Biochemist: The target is a DUF1573 domain-containing protein from Flavobacteriales, and the binder is a nanobody; each is numbered straight along its own chain. Structures and outcomes alike come from computer models, so read every effect on binding as a prediction, not a measurement.
Target sequence: MQEGAAEITFSKHEHDFGTIPEGEKAETVFEFKNTGKSALIITNAKATCGCTVPEWPKEPIAPGESGKISVIFNSKGRPGKNSKTVTLTTNTAKGKESVVIKANVTPKVKPS
Starting nanobody: EVQLVESGGGLVQPGGSLRLSCAASGGTYEILVMGWFRQAPGKEREFVAAIILSSGKAAYADSVKGRFTISADNSKNTAYLQMNSLKPEDTAVYYCAKFSPGPLYDWGQGTLVTVSS

A model of the two together, with the target as the first chain:
Amino acid sequence: MQEGAAEITFSKHEHDFGTIPEGEKAETVFEFKNTGKSALIITNAKATCGCTVPEWPKEPIAPGESGKISVIFNSKGRPGKNSKTVTLTTNTAKGKESVVIKANVTPKVKPS
Amino acid sequence: EVQLVESGGGLVQPGGSLRLSCAASGGTYEILVMGWFRQAPGKEREFVAAIILSSGKAAYADSVKGRFTISADNSKNTAYLQMNSLKPEDTAVYYCAKFSPGPLYDWGQGTLVTVSS
């Protein structure tokens, strides 16, 4: 019998921190729901340089239940426009699920 | 190819207990998660419980929380479902499933649990 995979549905797929001064650590939370018919499993969470994923659910997430992915962007050394991808390794049909953060980082003063 | 064999089903009175077992055999592939689903007559198959074998972390459907406990023996690739305080609405064929890397499930043949006076 073919059953549907787990499905992950994020309330937002992208977060824009707007303009932030260099040196700030900006944090956002991506909330999601398991909209599939089987347990959602996240086996890994990885982000491009400058981001960390300090918290993501390590337990299975039952159908209909919700979870959160915390993402911190460290703007030190990253002036200008930033677009960073957070990739979850999952048991969904695609096997990988992603969200994006964006920021425009203004260098902290002092020009020479 | 991994094969899943359920056992432990049977007839029990309301308030009783049963322990189901699911042994995975026949493959060399890593099994990440094992779980249980159930299907009552005329209903869709529904999630019951799942456990991550490496960590022991588990999740349950709301309808069974506090009554059912999933556990695993990593050395045997075996999952267990301890079902306490059974109710007539728990009557169903219980299917073991395993989740490997990727979205695909393998299913066992099912074991019947009947809760009746």
Take V33Y+F99Y+P103G first, one swap in CDR1 and two in CDR3. How does it fare?

Structural biologist: It scores above the starting design, so all three swaps carry forward as the template. Val33 already lies against the target's Ile41, and Tyr33 stays there with a larger, more polar side chain. Phe99 only grazes Ser38, Ile41 and Asn91, while Tyr99 settles firmly on Asn91. Pro103 gives up its contact with Ala93, since Gly103 has no side chain to offer. The added aromatic surface may help, but the three swaps aren't separated.

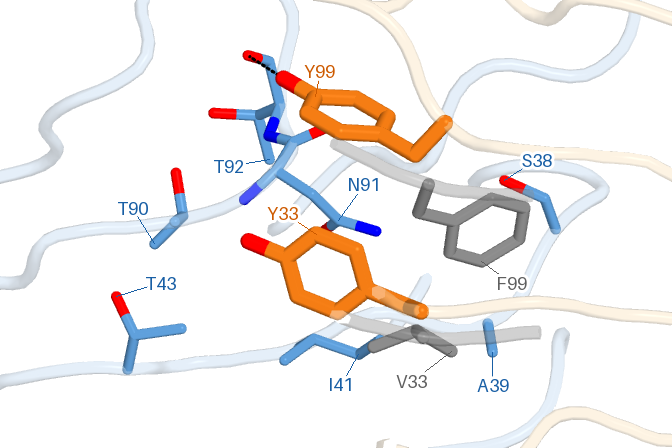
Close-up of V33Y and F99Y, with the old side chains gray, the new ones orange, and target residues including Ile41, Thr43 and Asn91 blue. In every panel, a dashed line is a polar contact in that particular model; a bond that most other predictions lack is treated as absent in the text.

Biochemist: Next is I52R+G103N. That puts a positive charge in CDR2 and a polar side chain in CDR3. Does the template gain or lose?

Structural biologist: It gains: this mutant scores above the template and replaces it. Ile52 rests on the target's Ile41 and Pro60. Arg52 instead lies along Lys58 and forms a salt bridge with Glu59, a natural match of opposite charges that probably contributes. The binder also shifts, and Tyr33 now touches Pro60 and hydrogen-bonds to the backbone of Lys58. Asn103 finds no lasting partner, so the contacts give it no clear role.

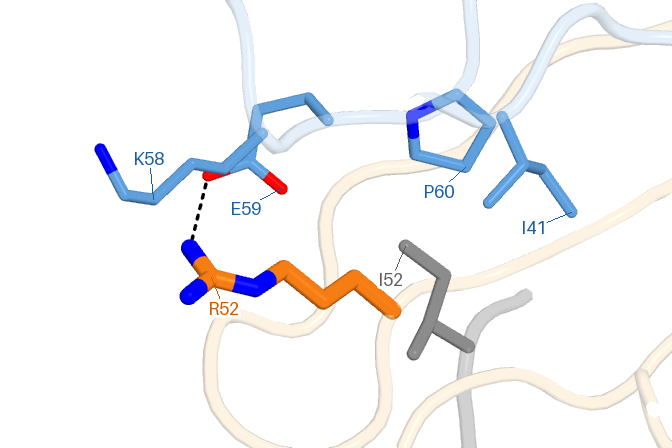
Close-up of I52R beside the target's Ile41, Lys58, Glu59 and Pro60.

Biochemist: What about S55G+Y105S, which trims one side chain in CDR2 and one in CDR3?

Structural biologist: The mutant scores below the template, which stays as it was. Ser55 hydrogen-bonds to the target's Glu59, and Gly55 cannot. Tyr105 covers Gly4 and hydrogen-bonds to Asn91; Ser105 reaches neither, plausibly because it is so much smaller. Arg52 also loses its salt bridge with Glu59, though Lys57 gains a hydrogen bond to that residue through its own backbone.

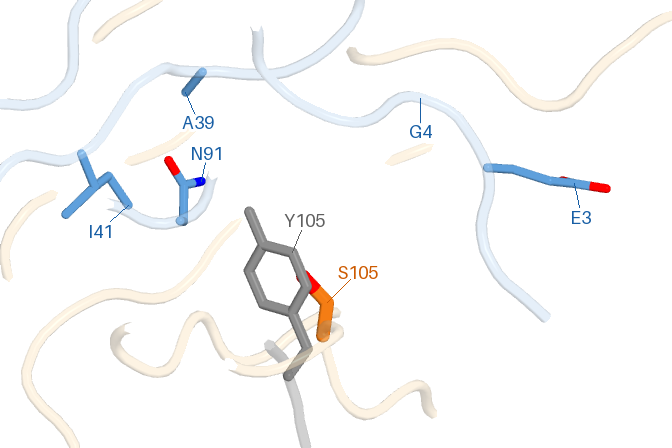
Close-up of Y105S with the target's Gly4, Ile41 and Asn91 among the residues drawn.

Biochemist: Y33V+R52F+S55T makes the CDR1 and CDR2 surface greasier. Is that expected to help?

Structural biologist: No, it is expected to hurt badly. Tyr33 touches the target's Ile41, Thr43, Lys58 and Pro60, but Val33 keeps only Ile41 and loses the hydrogen bond to Lys58's backbone. Phe52 does spread over Ile41, Lys58, Glu59 and Pro60, yet an uncharged ring can't replace arginine's salt bridge with Glu59. Thr55 loses serine's hydrogen bond to the same glutamate. The template is kept.

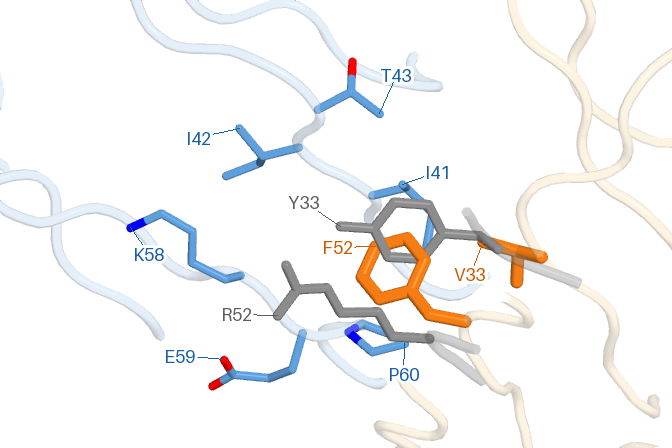
Close-up of Y33V and R52F near the target's Ile41, Thr43, Lys58, Glu59 and Pro60.

Biochemist: Y33F+L104I+Y105M removes a single hydroxyl at 33 and reshapes two CDR3 side chains. Where does it land?

Structural biologist: Far below the template, so none of it is kept. Phe33 holds all of tyrosine's packing and adds Glu59, but without the hydroxyl it can't make the hydrogen bond to Lys58's backbone. In CDR3, Leu104 leaves the target's Gln2, Ala5 and Asn91 when it becomes isoleucine, and Met105 makes none of Tyr105's contacts with Gly4 and Asn91. The drop can't be pinned on any one swap.

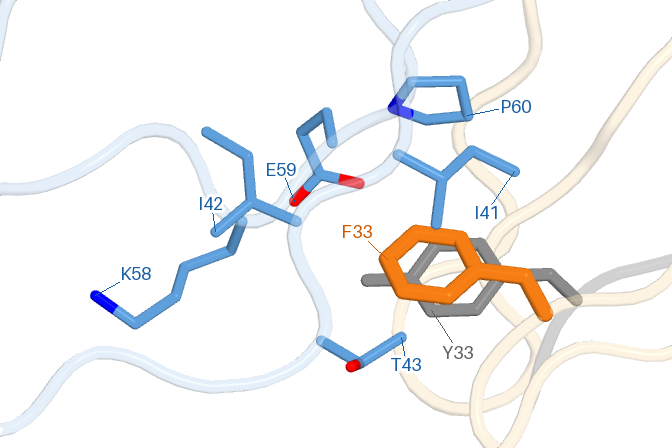
Close-up of Y33F against the target's Ile41, Thr43, Lys58, Glu59 and Pro60.

Biochemist: And A59P+L104G, with a rigid residue late in CDR2 and a flexible one in CDR3?

Structural biologist: This mutant also scores far below the template. In the template, Ala59 sits on the target's Pro60 and Ala62, and Leu104 on Gln2, Ala5 and Asn91. The model can't place the mutant on the target with any confidence, so there are no new contacts to compare and the cause stays open. The template is unchanged.

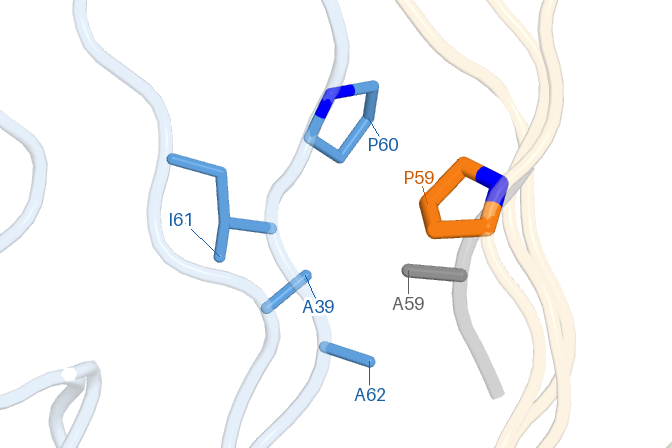
Close-up of A59P with the target's Ala39, Pro60, Ile61 and Ala62.

Biochemist: R52I+Y105Q restores the original isoleucine at 52 and puts an amide at 105. What happens?

Structural biologist: It scores below the template and is dropped. Ile52 regains the target's Ile41 and Pro60 and touches Glu59, but has no charge to pair with that glutamate. Gln105 hydrogen-bonds to Ser38 in place of tyrosine's contacts with Gly4 and Asn91. The binder shifts as well, costing Tyr33 its hold on Thr43, Pro60 and Lys58's backbone.

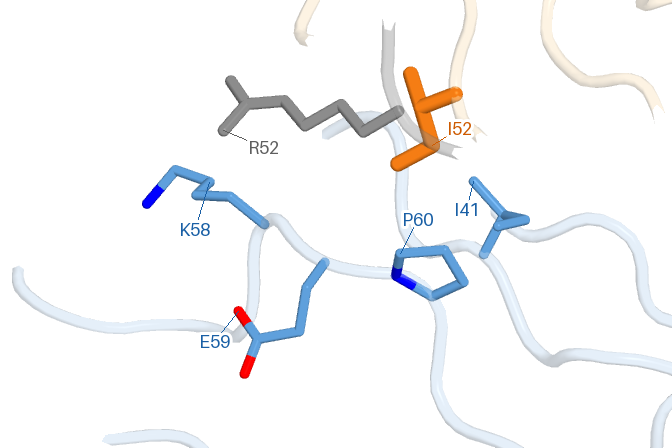
Close-up of R52I near the target's Ile41, Lys58, Glu59 and Pro60.

Biochemist: Consider S55P+Y99F+Y105L, which removes three hydroxyls. Better or worse?

Structural biologist: Much worse, by prediction, so the template stands. Pro55 and Leu105 both end up without dependable target contacts, ending the hydrogen bonds to Glu59 and Asn91. Tyr99 touches the target's Ile41, Thr43, Thr90 and Asn91 and bonds to the backbone of the last two; Phe99 keeps only Ile41. Arg52's salt bridge goes too. Lost polar contacts may explain the fall, but the mutant doesn't say which matter most.

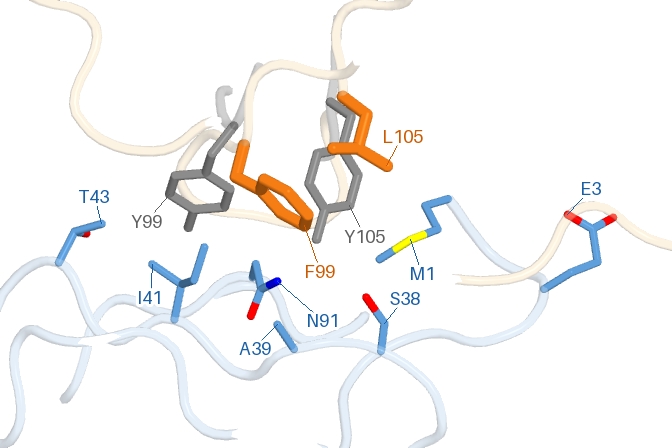
Close-up of Y99F and Y105L with the target's Ser38, Ile41, Thr43 and Asn91 among the residues drawn.

Biochemist: Y99F comes up again in Y99F+N103G+L104N, this time with two other CDR3 swaps. How does this one score?

Structural biologist: It scores above the template, and all three swaps carry forward. Phe99 again keeps only the target's Ile41, Gly103 makes glancing contacts, and Asn104 trades leucine's packing for a light touch on Met1 and Gln2. The gains lie next door: Pro101 reaches Thr89, and Gly102's backbone hydrogen-bonds to Gln2 and to the backbone of Thr90. Those new bonds may outweigh the lost side-chain contacts. So Phe99 is tolerated here, whatever its part in the previous mutant.

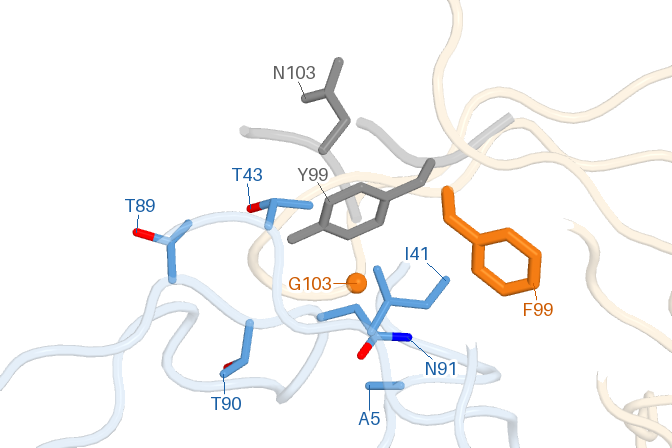
Close-up of Y99F and N103G with the target's Ile41, Thr89, Thr90 and Asn91 among the residues drawn.

Biochemist: On this new template, Y33V+R52M puts two nonpolar side chains at 33 and 52. Is it an improvement?

Structural biologist: Far from it: the score drops a long way, and the template is kept. Val33 holds the target's Ile41 but loses Thr43, Lys58 and Pro60. Met52 rests on Pro60 and, being uncharged, can't form the salt bridge with Glu59. Ser55's bond to Glu59 disappears as well. Glu44 does pair with Lys37, apparently too little to compensate.

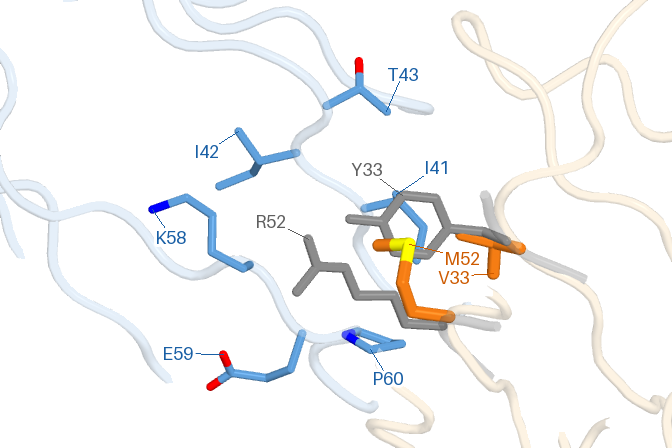
Close-up of Y33V and R52M by the target's Ile41, Thr43, Lys58, Glu59 and Pro60.

Biochemist: Y33G+F99Y+N104G moves an aromatic hydroxyl from CDR1 to CDR3. Does 99 make up for 33?

Structural biologist: Not in the prediction, which falls far below the template. Tyr99 does well on its own terms, covering the target's Ser38, Ala39 and Ile41 and hydrogen-bonding to Ala39's backbone. Gly33, with no side chain, loses every contact Tyr33 had, and that is the likeliest cost. Gly104 merely brushes Gln2. The template doesn't change.

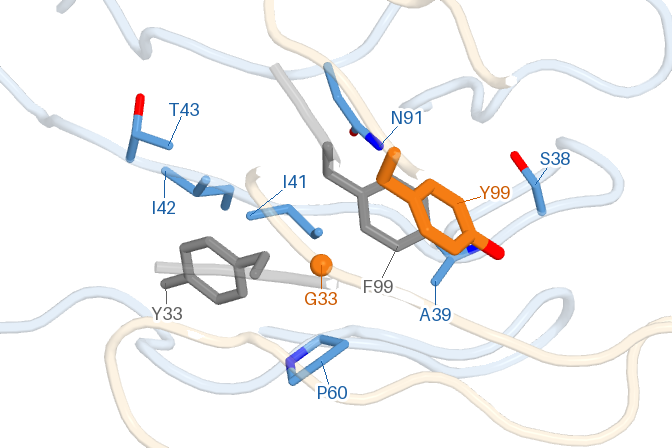
Close-up of Y33G and F99Y near the target's Ser38, Ala39, Ile41, Thr43 and Asn91.

Biochemist: Y33Q+S55N+F99V keeps polar groups at 33 and 55 but has no ring at 33 or 99. What is the verdict?

Structural biologist: A large drop, so the mutant is set aside. Gln33 still touches the target's Ile41 and finds a hydrogen bond to Ala39's backbone, but leaves Thr43, Lys58 and Pro60. Asn55 bonds to Lys58's backbone instead of Glu59, and Val99 trades Ile41 for Asn91. Polarity without aromatic surface seems a poor substitute at 33, though three swaps changed together.

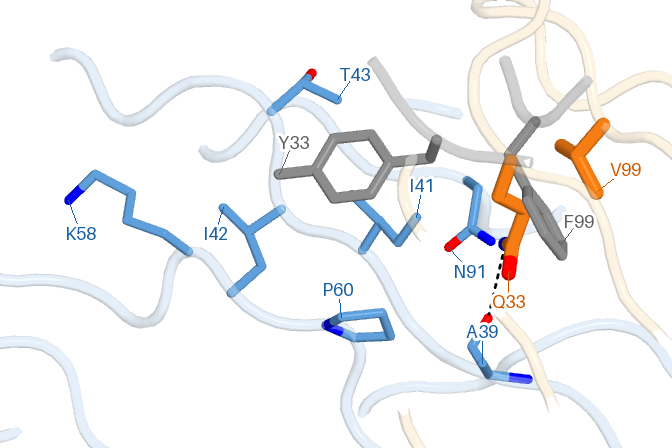
Close-up of Y33Q and F99V near the target's Ala39, Ile41, Thr43, Lys58 and Asn91.

Biochemist: S55R+S100N+G102K brings in two positive charges and a larger amide. Any benefit?

Structural biologist: No, it scores below the template, though without the collapse seen in some others. Arg55 only skims the target's Glu59, where Ser55 hydrogen-bonds. Asn100 grazes Asn91 just as serine does. Lys102 keeps the backbone bond to Thr90 but loses those to Gln2 and Thr92, and its side chain lies against Lys94 and Gly95. Two like charges that close may be unfavorable. The template holds.

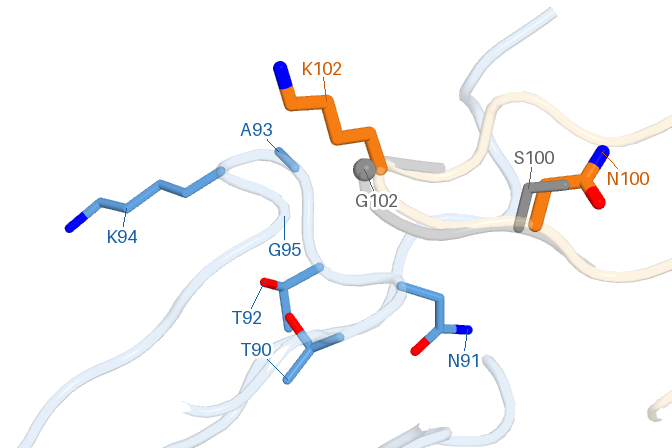
Close-up of S100N and G102K with the target's Thr90, Asn91, Thr92, Lys94 and Gly95 among the residues drawn.

Biochemist: Y33W+P101H tries a bigger aromatic at 33 and an imidazole at 101. How does that go?

Structural biologist: It scores far below the template, and the model finds no placement it trusts. Tyr33's contacts and Pro101's touch on the target's Thr89 therefore can't be compared with anything new. Tryptophan's bulk is one possible problem, but P101H could equally be involved. Neither swap is kept.

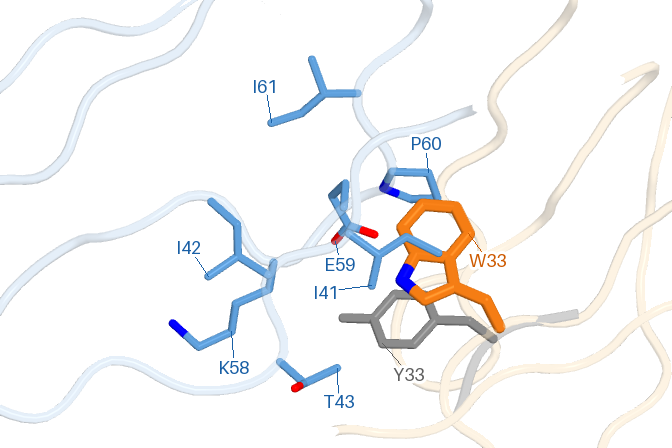
Close-up of Y33W laid onto the earlier design's pose, near the target's Ile41, Thr43, Lys58, Glu59 and Pro60.

Biochemist: K57R+A59T+G103N looks conservative: same charge, slightly more bulk, and an asparagine seen before at 103. Does it hold up?

Structural biologist: It is expected to hurt, and by a wide margin. Yet Arg57 stays on the target's Glu59, and Thr59 keeps Pro60 and Ala62 while adding Ile61 and a hydrogen bond to Ala62's backbone. Asn103 even gains a backbone bond to Asn91. Against that, Gly102 loses its bond to Gln2, and Tyr105 swaps Gly4's backbone for Ser38. These contacts don't really explain so large a fall. The template remains.

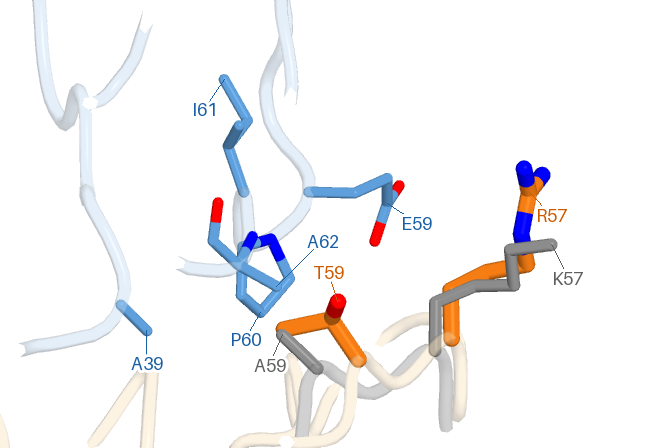
Close-up of K57R and A59T with the target's Ala39, Glu59, Pro60, Ile61 and Ala62.

Biochemist: F99I+G102N+Y105A changes three CDR3 positions at once. What does the model say?

Structural biologist: It puts the mutant far below the template. Ile99 has only faint contact with the target's Ile41, Thr43 and Asn91. Asn102 loses the backbone bonds to Gln2, Thr90 and Thr92. Ala105, too small and nonpolar to stand in for tyrosine, gives up both Gly4 and Asn91. Most of CDR3's grip goes at once, so the blame is shared. The template is retained.

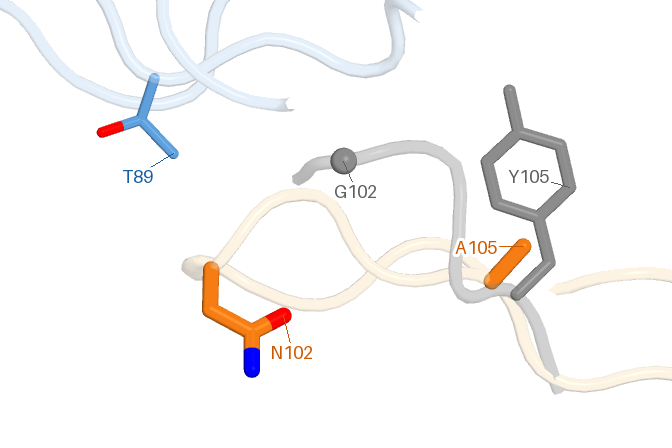
Close-up of G102N and Y105A, with the old binder laid onto the new pose and the target's Thr89 drawn.

Biochemist: Now Y33Q+N104Y+Y105E, with glutamine at 33 again and a negative charge at 105. Where does it score?

Structural biologist: Far below the template, again with no placement the model trusts. The template's Tyr33 and Tyr105 contacts are well defined, while Asn104 only brushes the target's Met1 and Gln2. With no reliable mutant contacts, the fall can't be assigned to one swap. None is adopted.

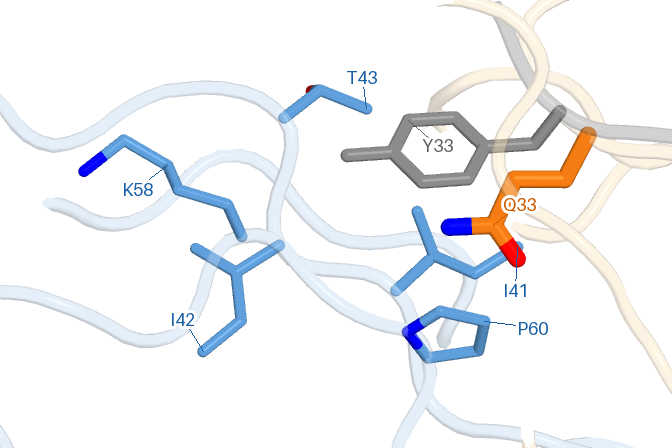
Close-up of Y33Q near the target's Ile41, Thr43, Lys58 and Pro60.

Biochemist: Which design finishes on top, then?

Structural biologist: The one from Y99F+N103G+L104N. It scores far above the start and differs from it by V33Y, I52R, P103G and L104N, with position 99 back to its original phenylalanine.
Final nanobody: EVQLVESGGGLVQPGGSLRLSCAASGGTYEILYMGWFRQAPGKEREFVAAIRLSSGKAAYADSVKGRFTISADNSKNTAYLQMNSLKPEDTAVYYCAKFSPGGNYDWGQGTLVTVSS

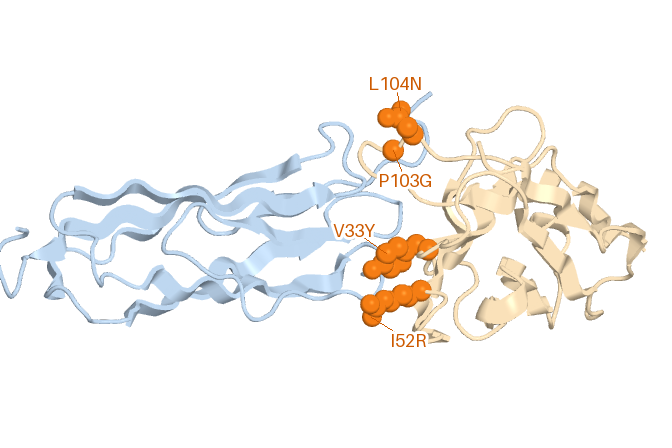
The whole final complex, with the target pale blue, the binder pale orange, and the side chains that differ from the start shown as orange spheres.

Biochemist: So what does this target want from a binder?

Structural biologist: The predictions favor a tyrosine at 33, lying over the target's Ile41, Thr43, Lys58 and Pro60 and hydrogen-bonding to Lys58's backbone. Valine, phenylalanine, glycine, glutamine and tryptophan all appear only in mutants that fall far, though always with other swaps. At 52 they favor a positive charge facing Glu59; phenylalanine, isoleucine and methionine add nonpolar contact, but their mutants all score lower. Keep a small hydroxyl at 55 for Glu59: even threonine loses that bond in the model.

In CDR3, keep Tyr105 on Gly4 and Asn91, since all six replacements sit in losing mutants. Position 99 suits an aromatic on Ile41, and both phenylalanine and tyrosine occur in improved designs. Keep glycine at 102, where the backbone does the bonding. Position 103 is less clear, because glycine and asparagine each appear in both gains and losses. Asn104 arrives with a gain, but its own contacts are slight. At 59, alanine is the safer choice, though neither losing mutant isolates it.

Avoid trading the polar contacts at 33, 52 and 55 for grease, or cutting 33 and 105 down to small side chains. Since every mutant combines swaps, these are preferences to test one at a time, not rules.